# Editing a minibinder against a bacterial DUF2442 domain-containing protein

The target is a DUF2442 domain-containing protein from bacteria.

Target sequence: MIISPKKVWFDEDSMWVGLNDARVIGVPLAWFPRLLNATVAERERFELSAFGIHWEHLDEDISVEGLLAGQGDLTRTPIKVA

Starting binder sequence: MSRRRRRRRRYEAIIVFDPTVPRDVVERMVERAVRILRRRREEDDDVDYDLILYDSRGRRVLFEVDDADAVEEALRRLA

Predicted structure:
Amino acid sequence: MIISPKKVWFDEDSMWVGLNDARVIGVPLAWFPRLLNATVAERERFELSAFGIHWEHLDEDISVEGLLAGQGDLTRTPIKVA
Amino acid sequence: MSRRRRRRRRYEAIIVFDPTVPRDVVERMVERAVRILRRRREEDDDVDYDLILYDSRGRRVLFEVDDADAVEEALRRLA
């Protein structure tokens, strides 16, 4: 069974993803600078797929597998460097 | 092969963080996750709930927690 995102919502400093198996994943927005620096309207303009979340106009893609592995976008944020 | 109570659906809230995340940010995320789990438990007593915290390398640090104080103690052990 493919574990897919079902809903996405945001807090002041975190992103939350509800999965189709009822799990909920929370990650810090600081891992995703494009989302962190976006307006509320920009964050809410995403597309859900079987395996992830895509923001066309922010050029951001986040996979459920990546979230469960505990990694942000390493090419866009200096999490490992910091 | 246990009792039928072991067939219960399991709801989980998973928080992933690393050392660069401010402690107060992680604490707020934990509080939110705990609230989600508590509401689900109140709505469906036949479901088990876990809070799971991972560091950025996938290490599991806590589970079966419905109280932020217990999670605070676990976070302290990670330091």

All structures and binding changes described here are computed predictions, not measurements.

## M29I

Binder M29, in helix 1, lies against target S14, W16, G26, V27 and P28. With isoleucine in its place, how does predicted binding compare with that of the incumbent, the best design so far and for now the starting one?

Result: The mutant is predicted to bind far worse and is dropped. It has no reliable position on the target, so its contacts are unknown. Isoleucine branches near the backbone and probably cannot follow the path of methionine's long, flexible side chain.

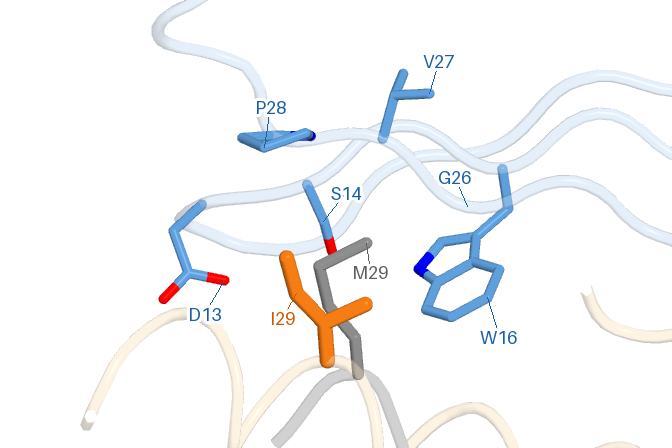
M29I is shown with target D13, S14, W16, G26, V27 and P28, with the old side chain gray, the new one orange and target residues blue. Dashes in these pictures mark polar contacts in a single prediction; a bond that most other predictions lack is treated as absent in the text.

## A13V

Binder A13, in strand 1, only grazes target V24. Is valine here a predicted gain, a loss or neutral for binding?

Result: A predicted gain, and the mutant becomes the incumbent. V13 rests against target V24, and binder I36 gains contact with target W16. The extra methyl groups probably fill a nonpolar gap, and valine generally suits strands.

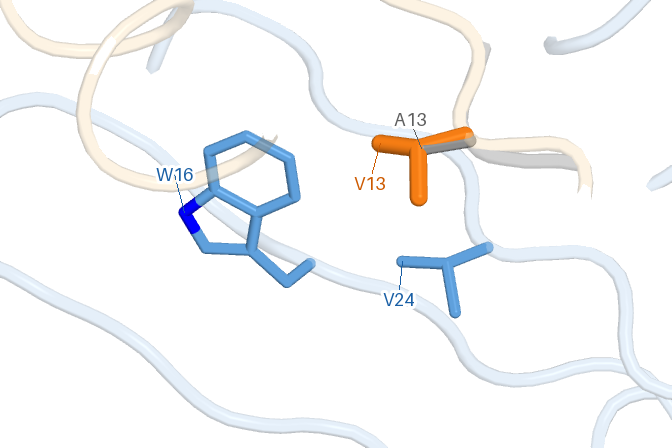
A13V is shown with target W16 and V24.

## V16P/R59G

Binder V16, in strand 1, shares a backbone hydrogen bond with target G26 and touches target V27 and W31. Binder R59, in strand 3, has no lasting target contact. Would someone ordering this mutant get better or worse predicted binding than with the incumbent?

Result: Worse; predicted binding drops, and neither edit is kept. P16 still touches V27 and W31, and binder V21 now reaches W31, but the G26 bond is gone. Proline lacks the amide hydrogen used in strand pairing, making it the likelier cause, although the edits are not separated.

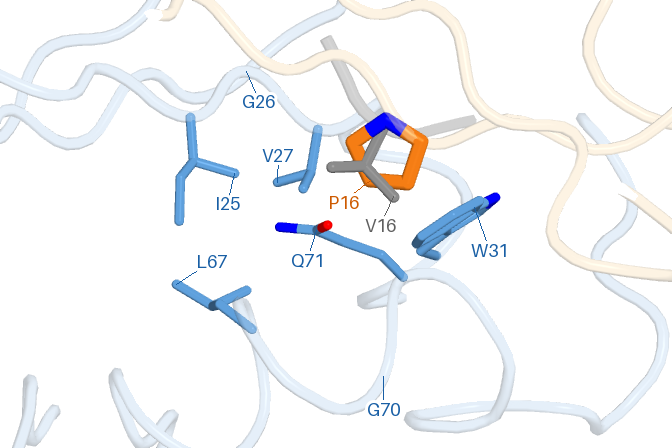
V16P is shown with target I25, G26, V27, W31, L67, G70 and Q71.

## M29V

Binder M29 still reaches from helix 1 to target S14, W16, G26, V27 and P28. What would you expect if it became valine?

Result: Expect much weaker binding; the incumbent stays. This mutant cannot be placed on the target with confidence either. Valine and isoleucine are both hydrophobic, so the site seems to need methionine's reach or unbranched shape as well.

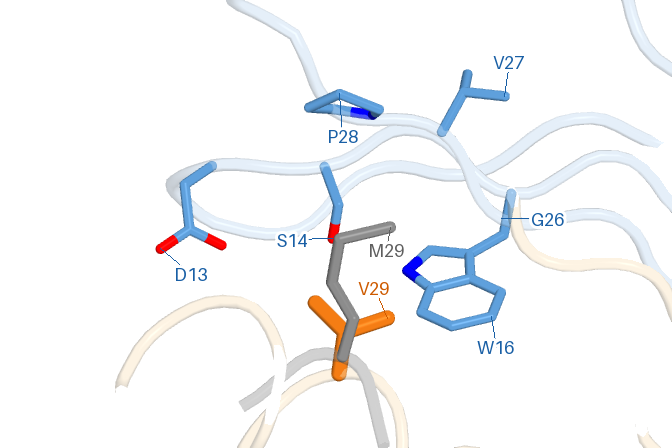
M29V, laid onto the earlier design's pose, is shown with target D13, S14, W16, G26, V27 and P28.

## E12Y/R59D

Binder E12, in strand 1, leans on target R23 and shares a backbone hydrogen bond with target V24. Binder R59, in strand 3, has no regular partner on the target. Following both edits, how does the mutant compare with the incumbent?

Result: It is predicted to bind comparably, and neither edit is carried forward. Y12 makes the same contacts as E12, and D59 makes no steady ones. Position 12 may contribute mainly through its backbone, which tyrosine supplies as well as glutamate.

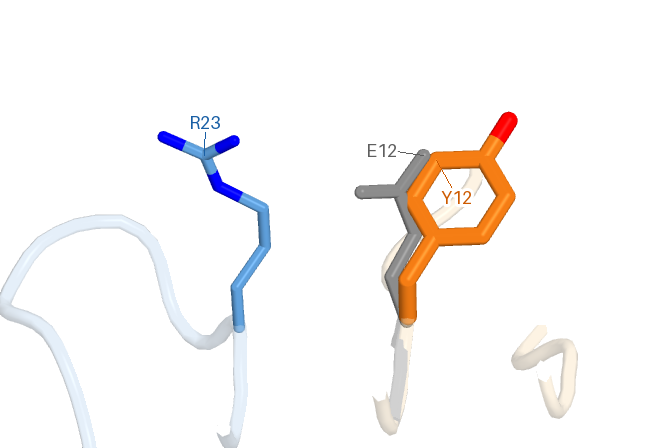
E12Y is shown with target R23.

## D18H

Binder D18, in the loop after strand 1, sits against target W31 and hydrogen-bonds to it. Would you label histidine here a gain, a loss or neutral?

Result: A large predicted loss, so D18 stays. H18 touches W31 but forms no hydrogen bond with it. Aspartate's carboxylate is a good acceptor for the tryptophan ring NH, and contact alone apparently cannot replace that pairing.

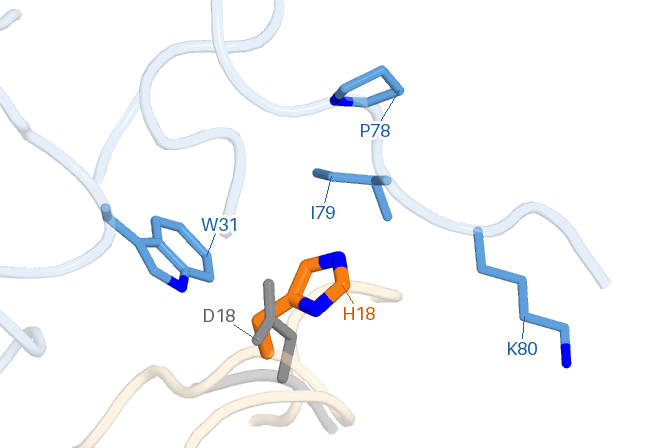
D18H is shown with target W31, P78, I79 and K80.

## V16F/V21I

Binder V16, in strand 1, pairs with the backbone of target G26 and touches target V27 and W31. Binder V21, in the following loop, touches target P28. As a candidate to order, does this mutant look better or worse than the incumbent?

Result: Better; predicted binding improves, and both edits are carried forward. F16 keeps valine's contacts and adds target I25, L68 and G70. I21 stays on P28, while binder R32 loses its packing against target D11. The phenyl ring plausibly helps by covering more nonpolar surface, but neither edit can be credited alone.

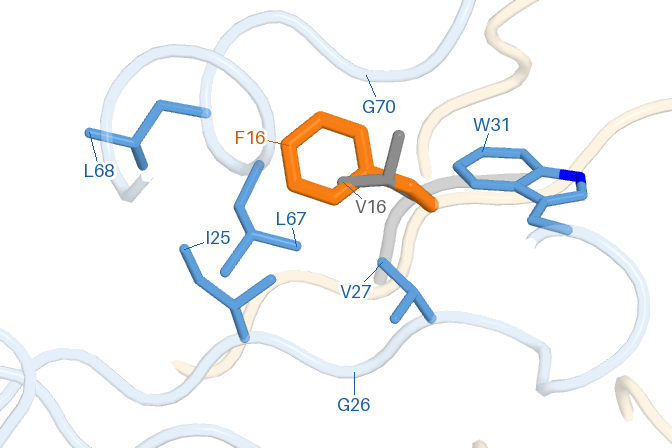
V16F is shown with target I25, G26, V27, W31, L67, L68 and G70.

## F17M

Binder F17, in strand 1, only brushes target W31. What would you expect from methionine here?

Result: Expect stronger binding; the mutant becomes the incumbent. M17 also makes only marginal contact with W31, but binder I14 now meets target I25, and binder R32 settles back against target D11. The benefit may be indirect, with a flexible side chain letting the strand seat more closely.

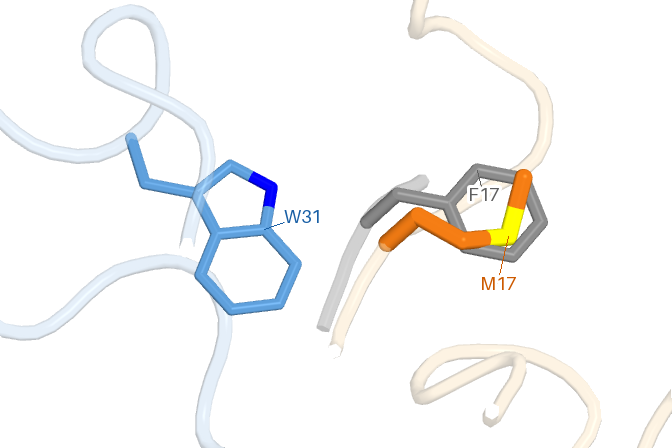
F17M is shown with target W31.

## T20S

Binder T20 is a loop residue with no persistent target contact. After an edit to serine, how does binding compare with the incumbent's?

Result: Predicted binding is comparable, and T20 stays. S20 does not engage the target either. Serine keeps the hydroxyl, and the missing methyl group probably has little role at the interface.

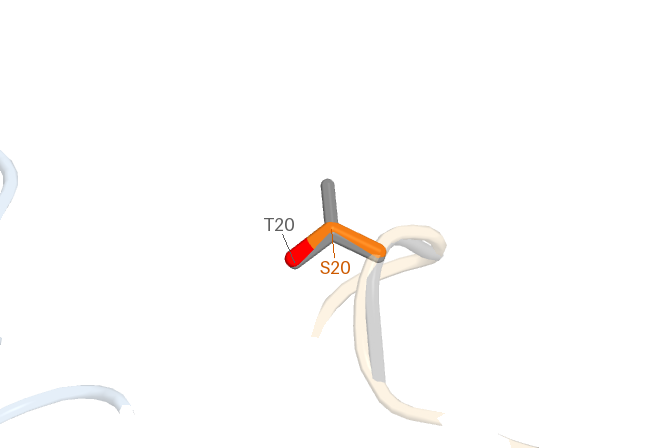
T20S is shown, with no target residue close enough to draw.

## M17Y/R57K

Binder M17, in strand 1, skims target W31, while binder R57, in a loop, has no lasting target contact. Is this pair a gain, a loss or neutral?

Result: A predicted loss, and both edits are dropped. Y17 still only skims W31, and K57 finds no partner on the target. However, binder I14 loses target I25, and binder S56 loses its contact with W31 and its hydrogen bond to the backbone of target G70. The effect seems indirect, and this mutant cannot show which edit causes it.

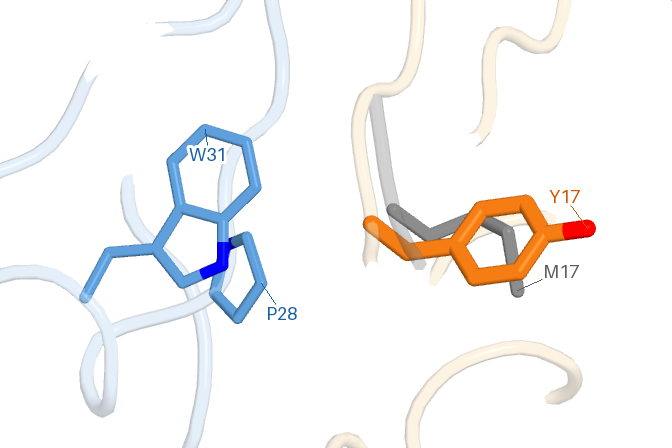
M17Y is shown with target P28 and W31.

## R57K

Here binder R57, the loop residue without a steady target partner, is edited alone. Would ordering this mutant give better or worse predicted binding than the incumbent?

Result: Far worse; predicted binding drops sharply, and R57 stays. K57 makes no steady target contact, yet binder I14 leaves target I25, binder D18 loses its packing against target W31, and binder S56 loses its bond to target G70. Lysine keeps the charge, so arginine's guanidinium group may help shape the binder itself. This edit could also account for the preceding loss.

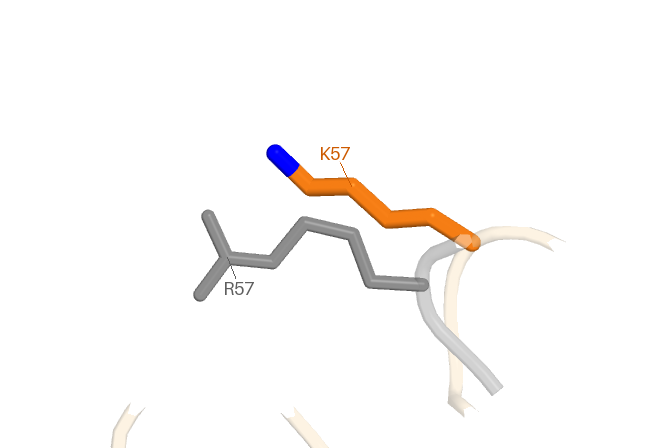
R57K is shown, with no target residue near enough to draw.

## R9Y/D18A

Binder R9 lies in a loop and does not engage the target. Binder D18, in another loop, touches and hydrogen-bonds to target W31. What would you expect from editing both?

Result: Expect much weaker binding; neither edit is kept. Y9 finds no target partner, and A18 hardly reaches W31. Binder I21 gains contact with W31, but binder V13, I14 and F16 lose target V24, I25 and V27, respectively. As with D18H, the missing hydrogen bond is a likely cause, though R9Y may contribute.

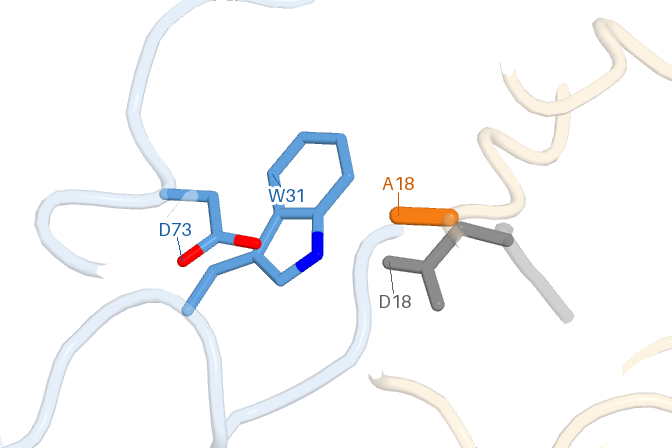
D18A is shown with target W31 and D73.

## E27R

Binder E27, in helix 1, has no sustained contact with the target. Following this charge reversal, how does the mutant compare with the incumbent?

Result: It is predicted to bind worse, so E27 stays. R27 makes no steady target contact either, leaving the result unexplained by contacts. Another positive charge might unsettle an already arginine-rich helix.

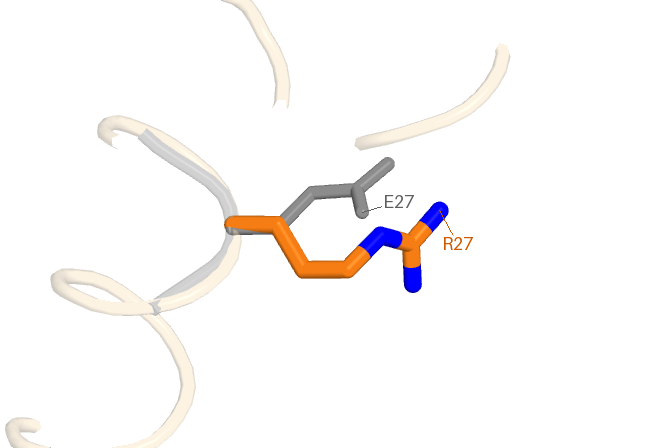
E27R is shown, with no target residue within drawing distance.

## R40I

Binder R40, in helix 1, hydrogen-bonds to the backbone of target A22 in the starting design but has no steady target contact in the incumbent. Is isoleucine a gain, a loss or neutral?

Result: A large predicted loss, and R40 stays. I40 does not engage the target. Binder D18 and S56 no longer pack against target W31, and S56 loses its bond to target G70. A branched, nonpolar residue may disturb the helix and shift how the binder sits.

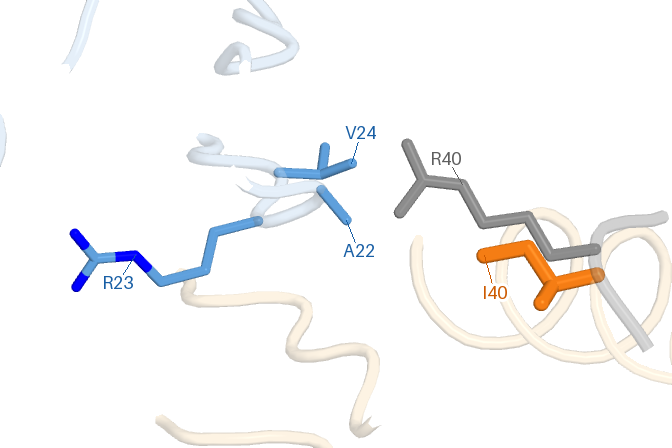
R40I is shown with target A22, R23 and V24.

## I15V/R57K

Binder I15, in strand 1, rests on target W16, while binder loop residue R57 has no regular target partner. Does this mutant look better or worse to order than the incumbent?

Result: Far worse in predicted binding, and both edits are dropped. V15 still touches W16, but binder I14 loses target I25, and binder S56 loses target W31 and its bond to target G70. R57K alone gives a large predicted loss, so the effect of shortening I15 remains unclear.

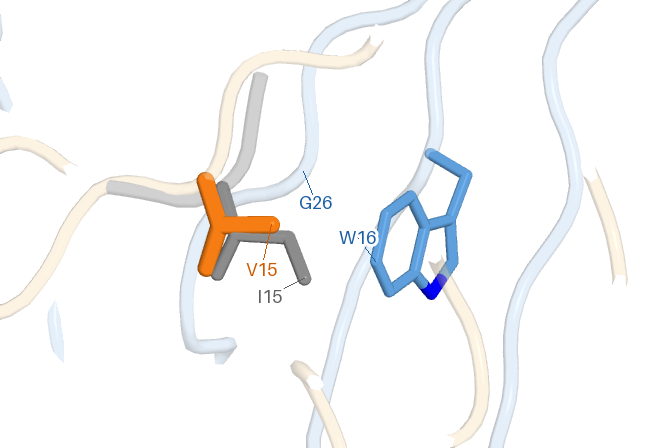
I15V is shown with target W16 and G26.

## F16L

In the incumbent, binder F16 in strand 1 nestles among target I25, V27, W31, L67, L68 and G70, and its backbone pairs with target G26. What would you expect from leucine?

Result: Expect roughly unchanged binding; F16 stays. L16 gives up L67 and L68 but keeps the other contacts, including the backbone bond. A sizeable hydrophobic side chain seems sufficient here, even without a ring.

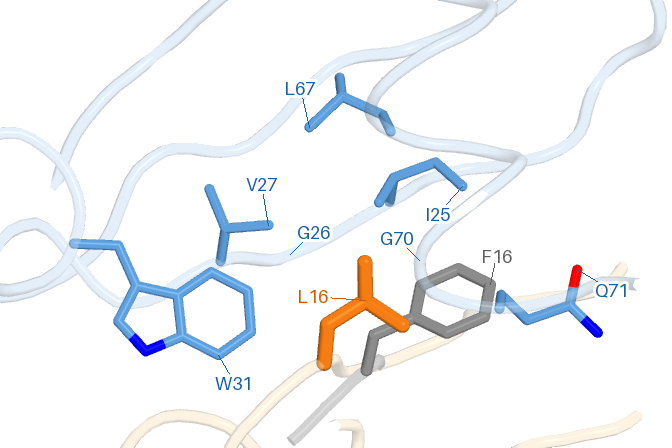
F16L is shown with target I25, G26, V27, W31, L67, G70 and Q71.

## V13L/F16Y

Both edits fall in strand 1. Binder V13 touches target V24, while binder F16 bonds to target G26 and contacts target I25, V27, W31, L67, L68 and G70. How does the mutant compare with the incumbent?

Result: It is predicted to bind worse, and neither edit is kept. L13 still touches V24. Y16 loses L68, keeps the rest and adds a hydrogen bond to the backbone of L67. That bond may not repay the cost of burying a hydroxyl, or leucine may suit position 13 less well; the two cannot be told apart here.

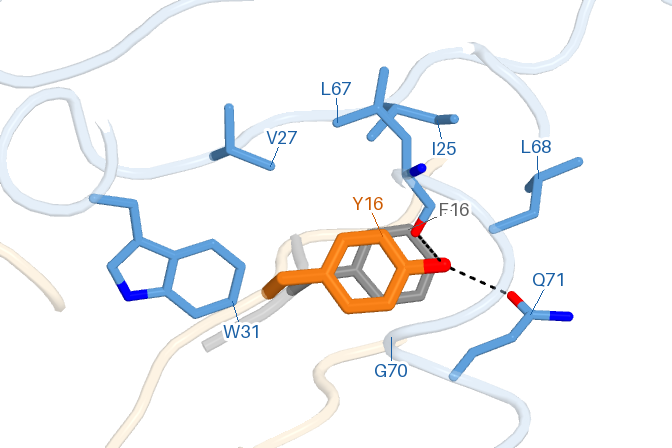
F16Y, with the old binder laid onto the new pose, is shown with target I25, V27, W31, L67, L68, G70 and Q71.

## S56A

Binder S56, in a loop, touches target W31 and G70 and hydrogen-bonds to the G70 backbone. Is alanine a gain, a loss or neutral?

Result: Neutral in the prediction, and S56 stays. A56 loses the hydrogen bond but still touches W31 and G70. The bond therefore seems dispensable, and its disappearance in the R57K and R40I mutants is more likely a sign of a wider shift than the cause of their losses.

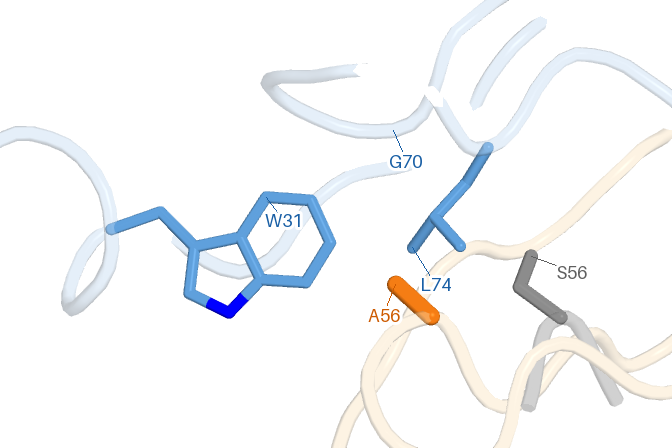
S56A is shown with target W31, G70 and L74.

## A13V/V16F/F17M/V21I

The best design overall carries these edits. It is predicted to bind far better than the starting design, and its interface is modelled with confidence.

Final binder sequence: MSRRRRRRRRYEVIIFMDPTIPRDVVERMVERAVRILRRRREEDDDVDYDLILYDSRGRRVLFEVDDADAVEEALRRLA

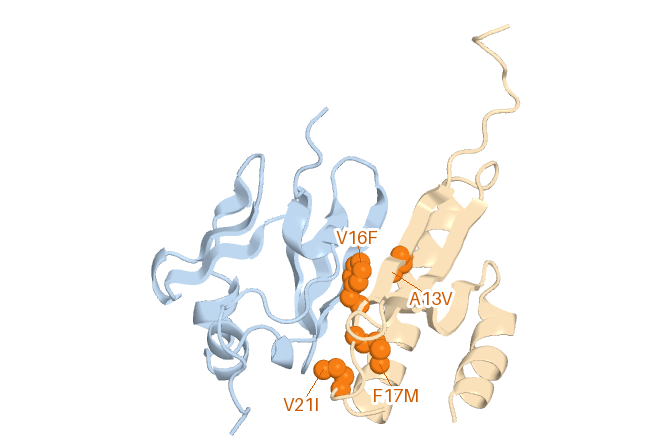
The whole final complex is shown with the target pale blue, the binder pale orange and the side chains that differ from the start as orange spheres.

## What this target wants from a binder

The predictions favor a binder strand that pairs with the backbone of target V24 and G26 through positions 12, 14 and 16, flanked by nonpolar side chains. Binder V13 covers target V24 better than alanine does, and I14 meets target I25. At position 16, phenylalanine or leucine suits the patch around target V27 and W31.

In the helix, they favor the long, unbranched M29, lying between target W16 and P28. Binder I15, A33 and I36 also cover W16, while R28 and R32 form salt bridges with target D13 and D11, though no mutant isolates these residues. In the loops, they favor D18 as a hydrogen-bond partner for target W31 and accept serine or alanine at position 56. They also favor binder M17, E27, R40 and R57, despite little or no direct contact.

The predictions argue against isoleucine or valine at binder position 29 and against giving up the D18 hydrogen bond. Paired edits cast doubt on proline or tyrosine at 16 and leucine at 13. Avoid assuming that a residue without target contacts is free to change, since even the conservative R57K brings a large predicted loss.